Mutations in a minibinder against an EfeO-type cupredoxin-like protein

The target is an EfeO-type cupredoxin-like domain-containing protein from an Actinomycetota bacterium.

Target sequence: MFFVATRATLNISSTAFDKSRIVIARNGVLTIRNADRKPYVLTIGATPLTVRAKSSASLRLPQKGTFSIVCAKWPSLVATVVVK

Starting binder sequence: ASEEEQVLARLNLRLMRRLEALGDEEVADRIAEAFRRAWQTGPSPRGIFRRFRREVRRALRELGKEGYAPEVERIFREAEEELKRARRRRAAS

Modelled complex:
Amino acid sequence: MFFVATRATLNISSTAFDKSRIVIARNGVLTIRNADRKPYVLTIGATPLTVRAKSSASLRLPQKGTFSIVCAKWPSLVATVVVK
Amino acid sequence: ASEEEQVLARLNLRLMRRLEALGDEEVADRIAEAFRRAWQTGPSPRGIFRRFRREVRRALRELGKEGYAPEVERIFREAEEELKRARRRRAAS
């Protein structure tokens, strides 16, 4: 792999992510942007992340691997992040 | 998320991890999209499972990766048994 982003963005609208799989470098920063009028509590691997309505939140991903991004309350919010 | 939905999420993650280990980004992308679409359109956890399996089979065929099929189908069969158990537990509660 020659190019791996150190920053990546995953957008939420209509209770859905805009991508199903996102790739980021180890120690990269994943930003979740929430265009919806309700908040979401996501789990990224084992780490929770709350994204308020009409707001953004970020998480640094320190470990290589493949991790789920899920929301317990809203199962339609599902994606995979690959940390290289 | 229900137990059934958790089974589906683990199934997808298991497939993604296997494909990442194989280094096959194109198949991994196709399968991730298949899961997202199946989740959005499936009428029930079992419906999501069946749609997902169908789309993965199509992806392997279209991408010329039918050599992965034995392991992928084994993963689906194991997940199907987990799904059946989760459904029975929900029905009993």
């Amino acid at each position: 792999m020659f190019f791996v982003a150190t920053r990546a963005t995953l957008n939420i609208s209509s209770t859905a992510f805009d991508k199903s799989r996102i790739v980021i470098a180890r120690n990269g920063v994943l930003t979740i942007r929430n265009a919806d009028r309700k908040p979401y509590v996501l789990t990224i691997g084992a780490t929770p992340l709350t994204v308020r309505a009409k707001s953004s939140a970020s998480l640094r991903l320190p470990q290589k691997g493949t991790f789920s991004i899920v929301c317990a309350k809203w199962p339609s919010l599902v994606a995979t992040v690959v940390v290289k | 998320a229900s137990e059934e939905e958790q089974v589906l999420a683990r199934l997808n993650l298991r497939l993604m991890r296997r494909l990442e280990a194989l280094g096959d980004e194109e198949v991994a992308d196709r399968i991730a999209e298949a899961f997202r679409r199946a989740w959005q359109t499936g009428p029930s956890p079992r419906g999501i499972f069946r749609r997902f399996r169908r789309e993965v089979r199509r992806a392997l065929r279209e991408l010329g990766k039918e050599g992965y099929a034995p392991e992928v189908e084994r993963i689906f069969r194991e997940a199907e048994e987990e799904l059946k158990r989760a459904r029975r537990r929900r029905a009993a509660s």

All structures and binding effects described here are computed predictions rather than experimental findings.

The first variant combines E20P and F35I. Binder Glu20 forms a salt bridge with target Arg21 and rests on Val82, while binder Phe35 lies against target Val78. In silico, the pair should lower affinity. No reliable pose emerges; proline may disrupt the first helix, but its effect cannot be separated from that of F35I.

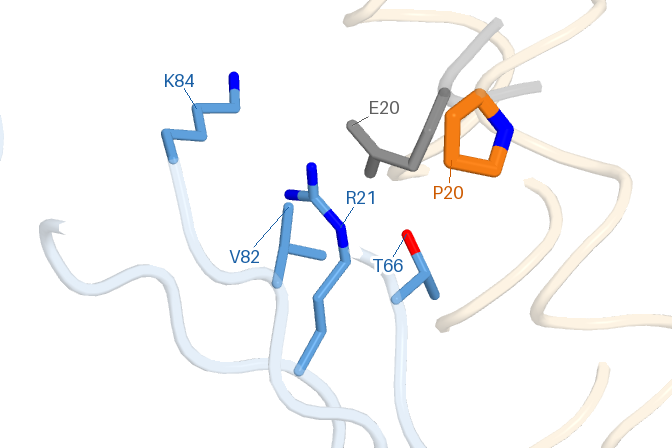
E20P laid onto the earlier pose, with the old side chain gray, the new one orange, and target Arg21, Thr66, Val82 and Lys84 blue. Throughout, dashed lines are the polar contacts of just the one model drawn; only those that persist from model to model count as bonds in the text.

A32G removes a binder methyl group that sits against target Ser20 and Arg21. Should it be made, recognition is predicted to deteriorate. The binder's placement becomes uncertain, perhaps because glycine gives up a close fit and loosens the second helix.

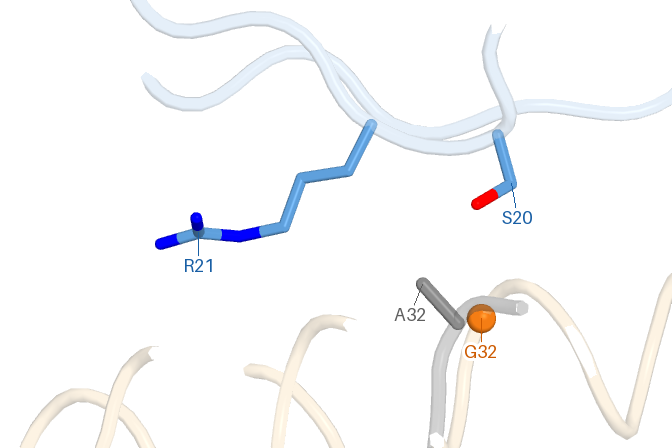
A32G beside target Ser20 and Arg21.

A1M and E25D change binder Ala1, which shares a backbone hydrogen bond with target Ala72, and binder Glu25, which pairs with target Lys84. The predicted effect is favorable, and this variant becomes the running best. Met1 lies on target Val70 and Ala72, Asp25 pairs with target Arg21, and binder Glu20 picks up Lys84. Added nonpolar contact, rearranged charge pairs or both could be responsible.

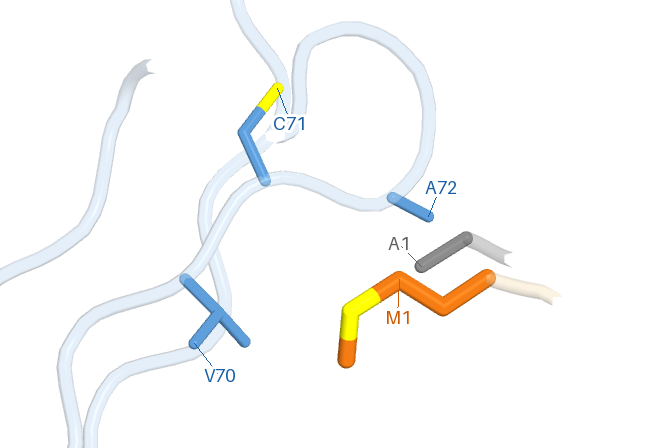
A1M beside target Val70, Cys71 and Ala72.

A9H replaces a first-helix alanine that has no lasting target contact. In silico, affinity improves greatly over the running best, and the mutation is carried forward. His9 covers target Val70 and Val78, and binder Asn12 gains a hydrogen bond to target Thr80. The ring probably fills space over the target's strands that alanine leaves empty.

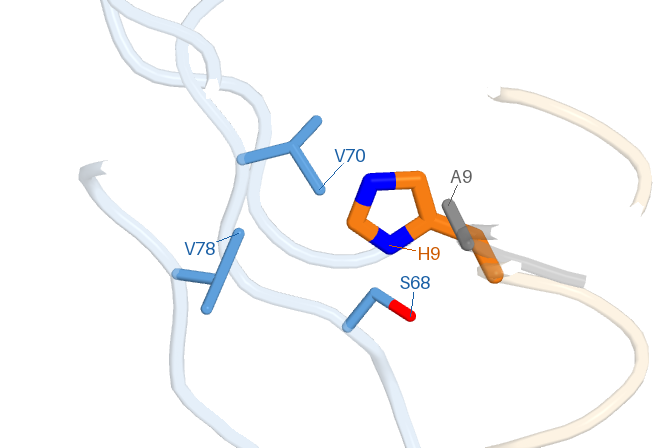
A9H beside target Ser68, Val70 and Val78.

M1E and E20S alter binder Met1, now resting on target Val70, and binder Glu20, which bridges target Arg21 and Lys84. In silico, they should lower affinity sharply. Glu1 only grazes target Ala72, while Ser20 hydrogen-bonds to target Thr66. Lost salt bridges and lost nonpolar packing are both plausible costs.

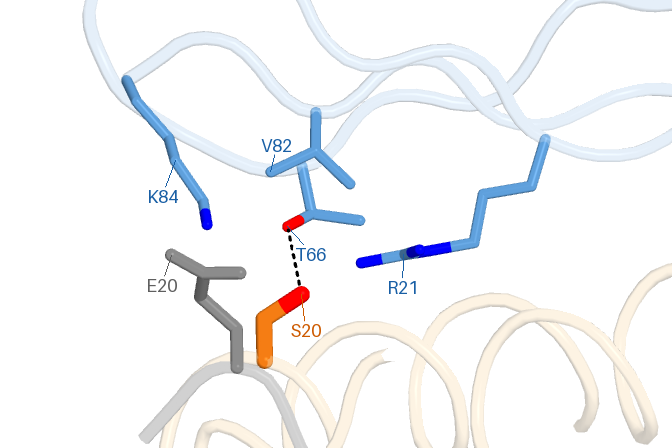
E20S beside target Arg21, Thr66, Val82 and Lys84.

N12I and A28W replace binder Asn12, hydrogen-bonded to target Thr80, and binder Ala28, tucked against target Arg21. Should both be made, recognition is expected to deteriorate severely. No dependable pose results. Isoleucine cannot supply a side-chain hydrogen bond, and tryptophan may crowd the arginine.

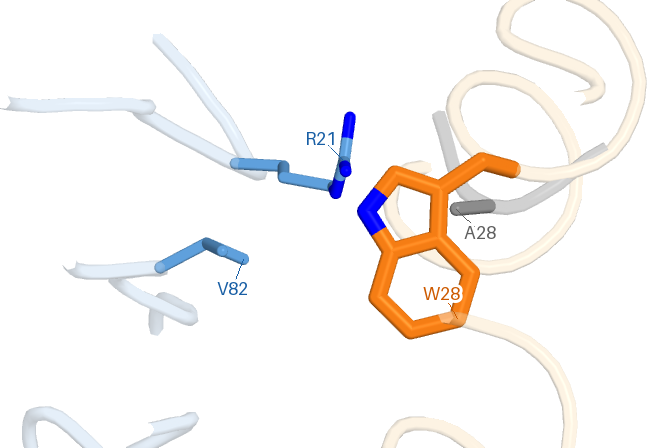
A28W laid onto the earlier pose, with target Arg21 and Val82.

F35N changes binder Phe35, which by now only brushes target Val78. The computed effect on binding is favorable, and Asn35 joins the running best. It touches Val78 just as lightly, so local contacts do not explain the gain. The effect may be indirect, since binder Met1 regains target Ala72 and binder Glu33 recovers a backbone hydrogen bond to target Ser20.

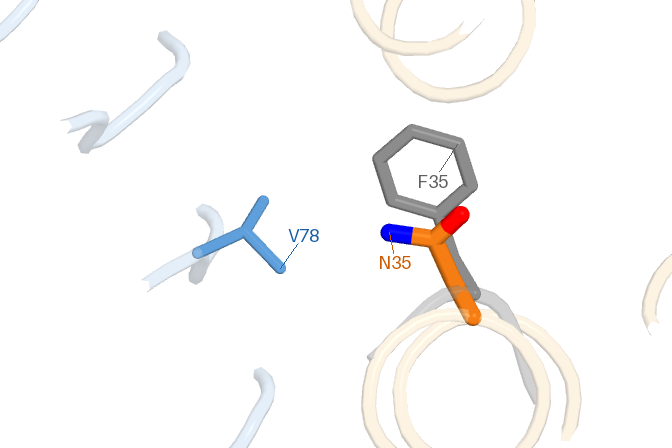
F35N beside target Val78.

R36A is paired with A91L. Binder Arg36 hydrogen-bonds to the backbone of target Phe17 and leans on Ser20, while binder Ala91 has no steady target contact. In silico, affinity is on par with the running best, which is retained. Ala36 skims target Ser20 and Val78, and Leu91 stays uninvolved. A new contact between binder Gln40 and target Ser76 may offset the losses.

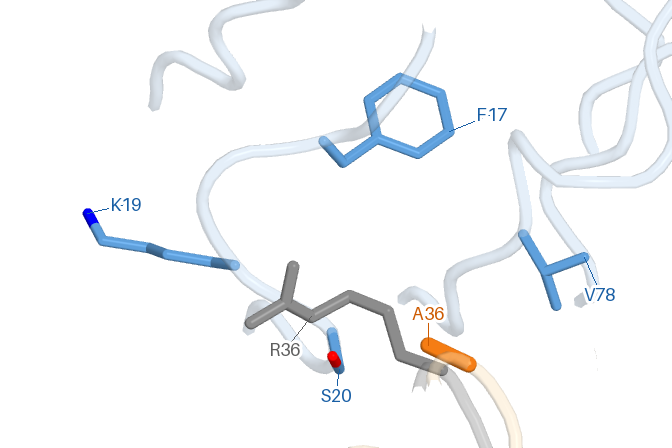
R36A beside target Phe17, Lys19, Ser20 and Val78.

D29Y replaces a binder aspartate that forms a salt bridge with target Arg21. In silico, it should lower affinity greatly. The complex cannot be modelled with confidence, but a bulky neutral ring is probably a poor substitute for a compact acid beside this arginine.

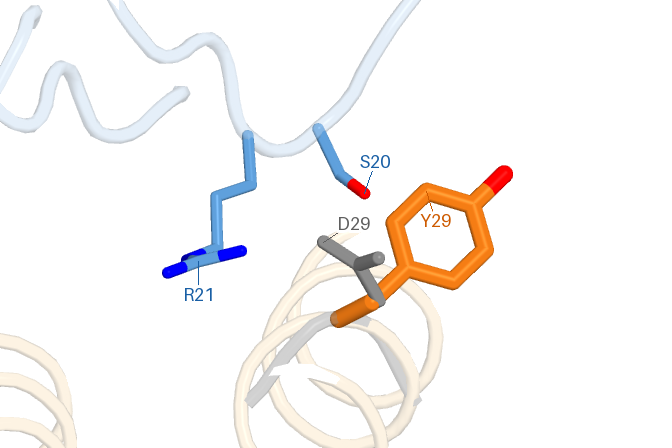
D29Y laid onto the earlier pose, with target Ser20 and Arg21.

H9F comes with N35A. Binder His9 covers target Val70 and Val78 and now hydrogen-bonds to the backbone of Pro75, while binder Asn35 scarcely reaches Val78. With both mutations, recognition is predicted to deteriorate badly. The pose is uncertain. Phenylalanine keeps a ring but cannot make the hydrogen bond, a possible cause, although N35A may contribute.

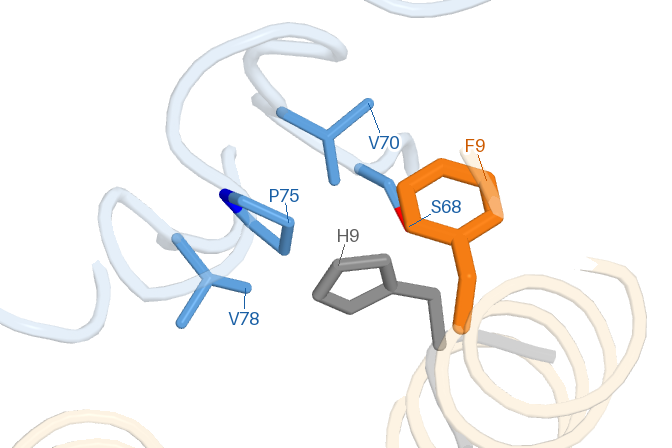
H9F laid onto the earlier pose, with target Ser68, Val70, Pro75 and Val78.

M1A and E20L change binder Met1, on target Val70 and Ala72, and binder Glu20, which engages target Arg21, Lys84 and Val82. The modelled effect is detrimental. Ala1 holds no steady contact, and Leu20 keeps only Val82. Leucine seems to preserve packing without replacing the charge attraction, though the shortened first residue may also matter.

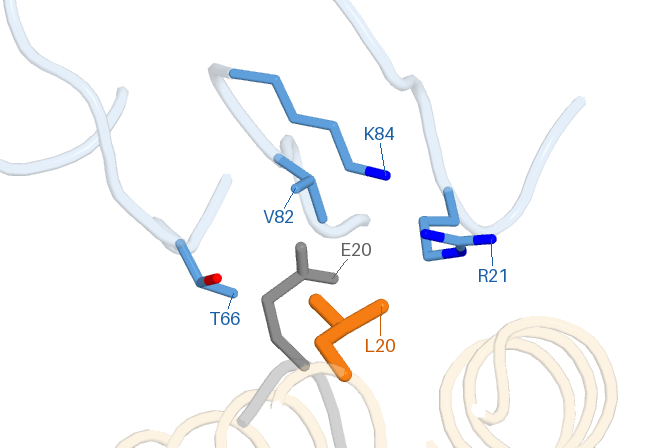
E20L beside target Arg21, Thr66, Val82 and Lys84.

E33H alters a binder glutamate that hydrogen-bonds to target Ser20 through both backbone and side chain. In silico, affinity matches the running best, and the mutation is not kept. His33 makes only glancing contact with Ser20, suggesting that those bonds add little, perhaps because water satisfies the same groups.

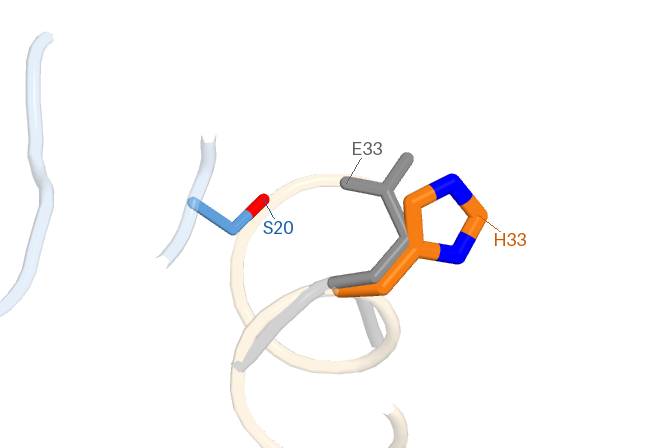
E33H beside target Ser20.

M1F puts an aromatic ring where binder Met1 meets target Val70 and Ala72. In silico, it should lower affinity. Phe1 reaches the same residues, but binder Glu33 loses its backbone bond to target Ser20, and binder Arg36 trades its bond to target Phe17 for one to Ser20. The rigid ring may seat the binder less well than flexible methionine does.

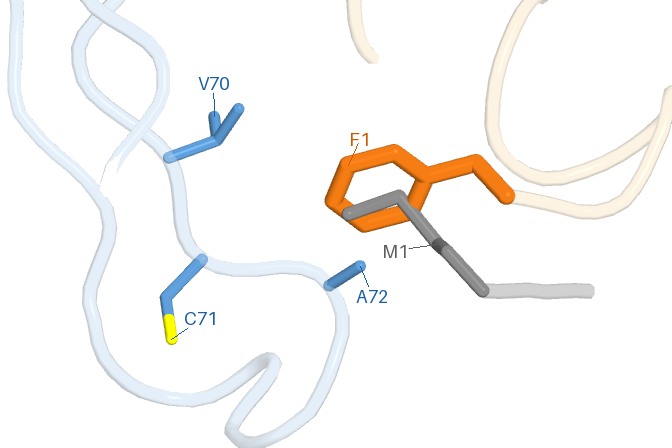
M1F beside target Val70, Cys71 and Ala72.

R36A, now alone, removes the binder side chain that contacts target Phe17 and Ser20. Should it be made, recognition is expected to continue essentially unaltered, so the running best stands. Ala36 again makes only faint contact, and binder Gln40 again meets target Ser76. The arginine appears dispensable.

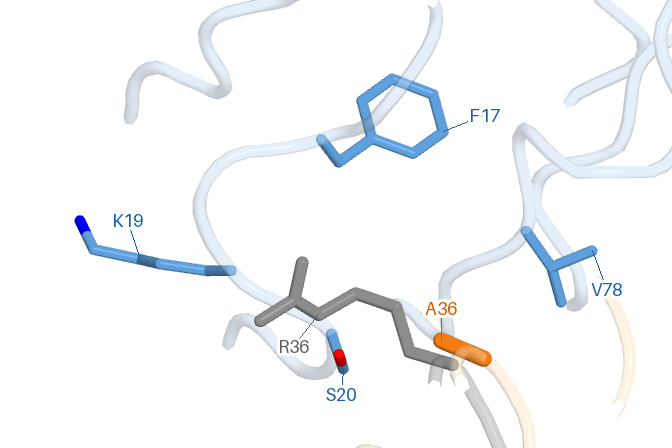
R36A with target Phe17, Lys19, Ser20 and Val78.

M1I and E20F replace binder Met1, on target Val70 and Ala72, and binder Glu20, the partner of target Arg21 and Lys84. The predicted effect is strongly detrimental. Ile1 keeps methionine's partners, while Phe20 lies against target Val82 and Lys84 without salt bridges. Lost charge pairing is a likely cause, but branched isoleucine could also fit poorly.

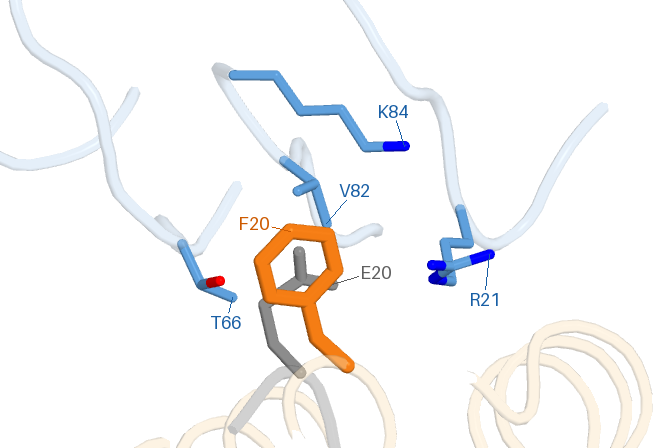
E20F beside target Arg21, Thr66, Val82 and Lys84.

H9A and M16I change binder His9, which contacts target Val70, Val78 and Pro75, and binder Met16, which rests on target Thr80. In silico, affinity declines steeply relative to the running best. Ala9 merely brushes target Ser68, whereas Ile16 still meets Thr80. Given the earlier result for A9H alone, losing histidine probably explains much of the decline.

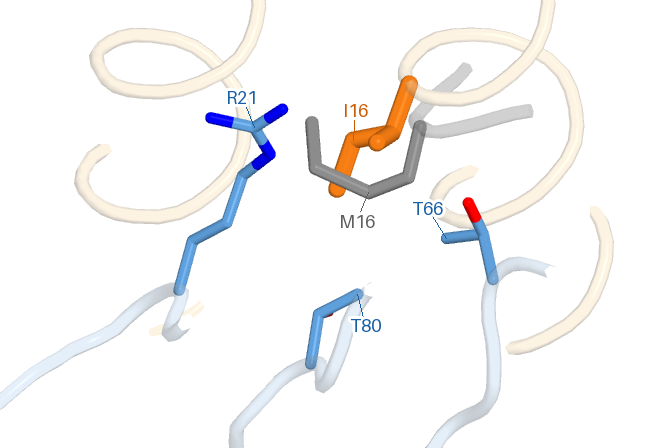
M16I beside target Arg21, Thr66 and Thr80.

E5N shortens and neutralizes binder Glu5, which lies against target Pro75. In silico, it should not appreciably alter affinity, and it is not carried forward. Asn5 hardly reaches the proline, suggesting that this contact is peripheral.

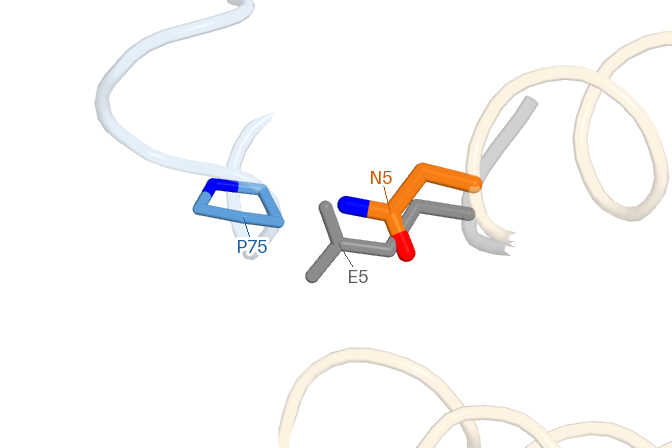
E5N beside target Pro75.

R36M removes the charge of binder Arg36, which bonds to the backbone of target Phe17 and rests on Ser20. Should it be made, predicted recognition stays about level, leaving the running best in place. Met36 lies along target Lys19, Ser20 and Val78. As alanine does about equally well, the position seems simply tolerant.

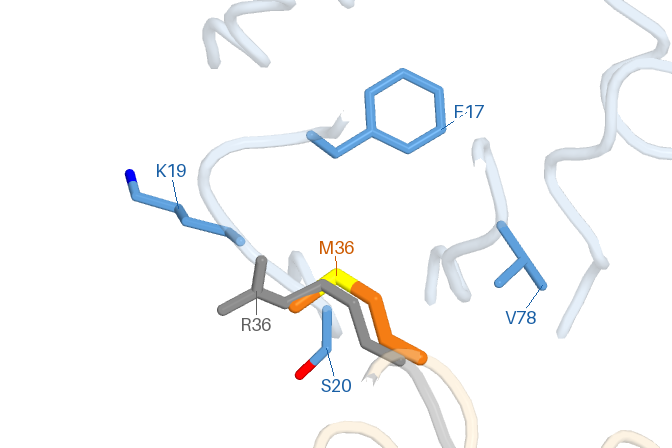
R36M beside target Phe17, Lys19, Ser20 and Val78.

R36A and E81A trim binder Arg36, next to target Phe17 and Ser20, and binder Glu81, a fourth-helix residue without steady target contact. The computed effect is neutral, and neither is kept. Contacts shift as they do with R36A alone, and Ala81 remains outside the interface, which probably explains its lack of effect.

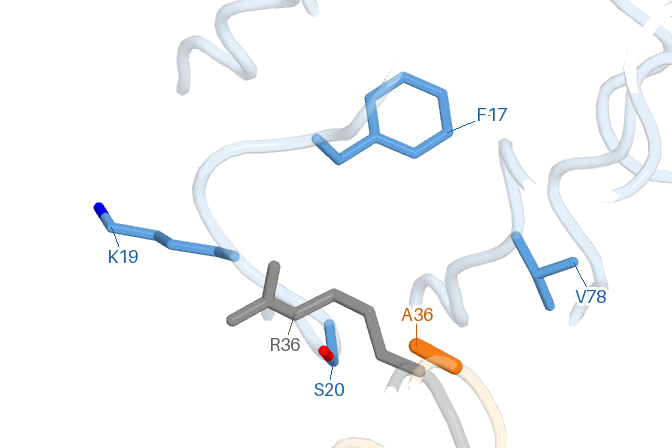
R36A near target Phe17, Lys19, Ser20 and Val78.

The best design overall carries A1M, A9H, E25D and F35N. It has a confidently modelled interface and is predicted to bind far better than the starting design.

Final binder sequence: MSEEEQVLHRLNLRLMRRLEALGDDEVADRIAEANRRAWQTGPSPRGIFRRFRREVRRALRELGKEGYAPEVERIFREAEEELKRARRRRAAS

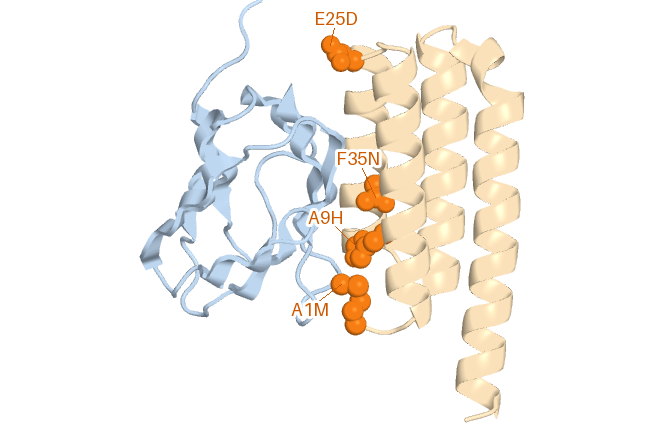
The final complex, with the target pale blue, the binder pale orange and side chains that differ from the start as orange spheres.

The predictions favor a binder that covers the target's nonpolar Val70 and Val78 and answers its basic Arg21 and Lys84 with acids. Histidine at binder position 9 gives the clearest gain, offering a ring for the valines and a hydrogen bond to the backbone of target Pro75. Methionine is preferred to phenylalanine at position 1. Binder Glu20, Asp25 and Asp29 supply the charge pairs, though only Asp29 is tested alone, and small alanines at 28 and 32 appear to suit the close approach to target Arg21. At binder position 35, asparagine is favored over phenylalanine despite little direct contact.

Binder positions 5, 33 and 36 tolerate the replacements tried, while the contacts of binder Leu13, Arg17 and Trp39 remain untested. The predictions disfavor glycine at 32, as well as variants that lose His9, remove the acid at 20 or 29, or place bulky rings beside target Arg21.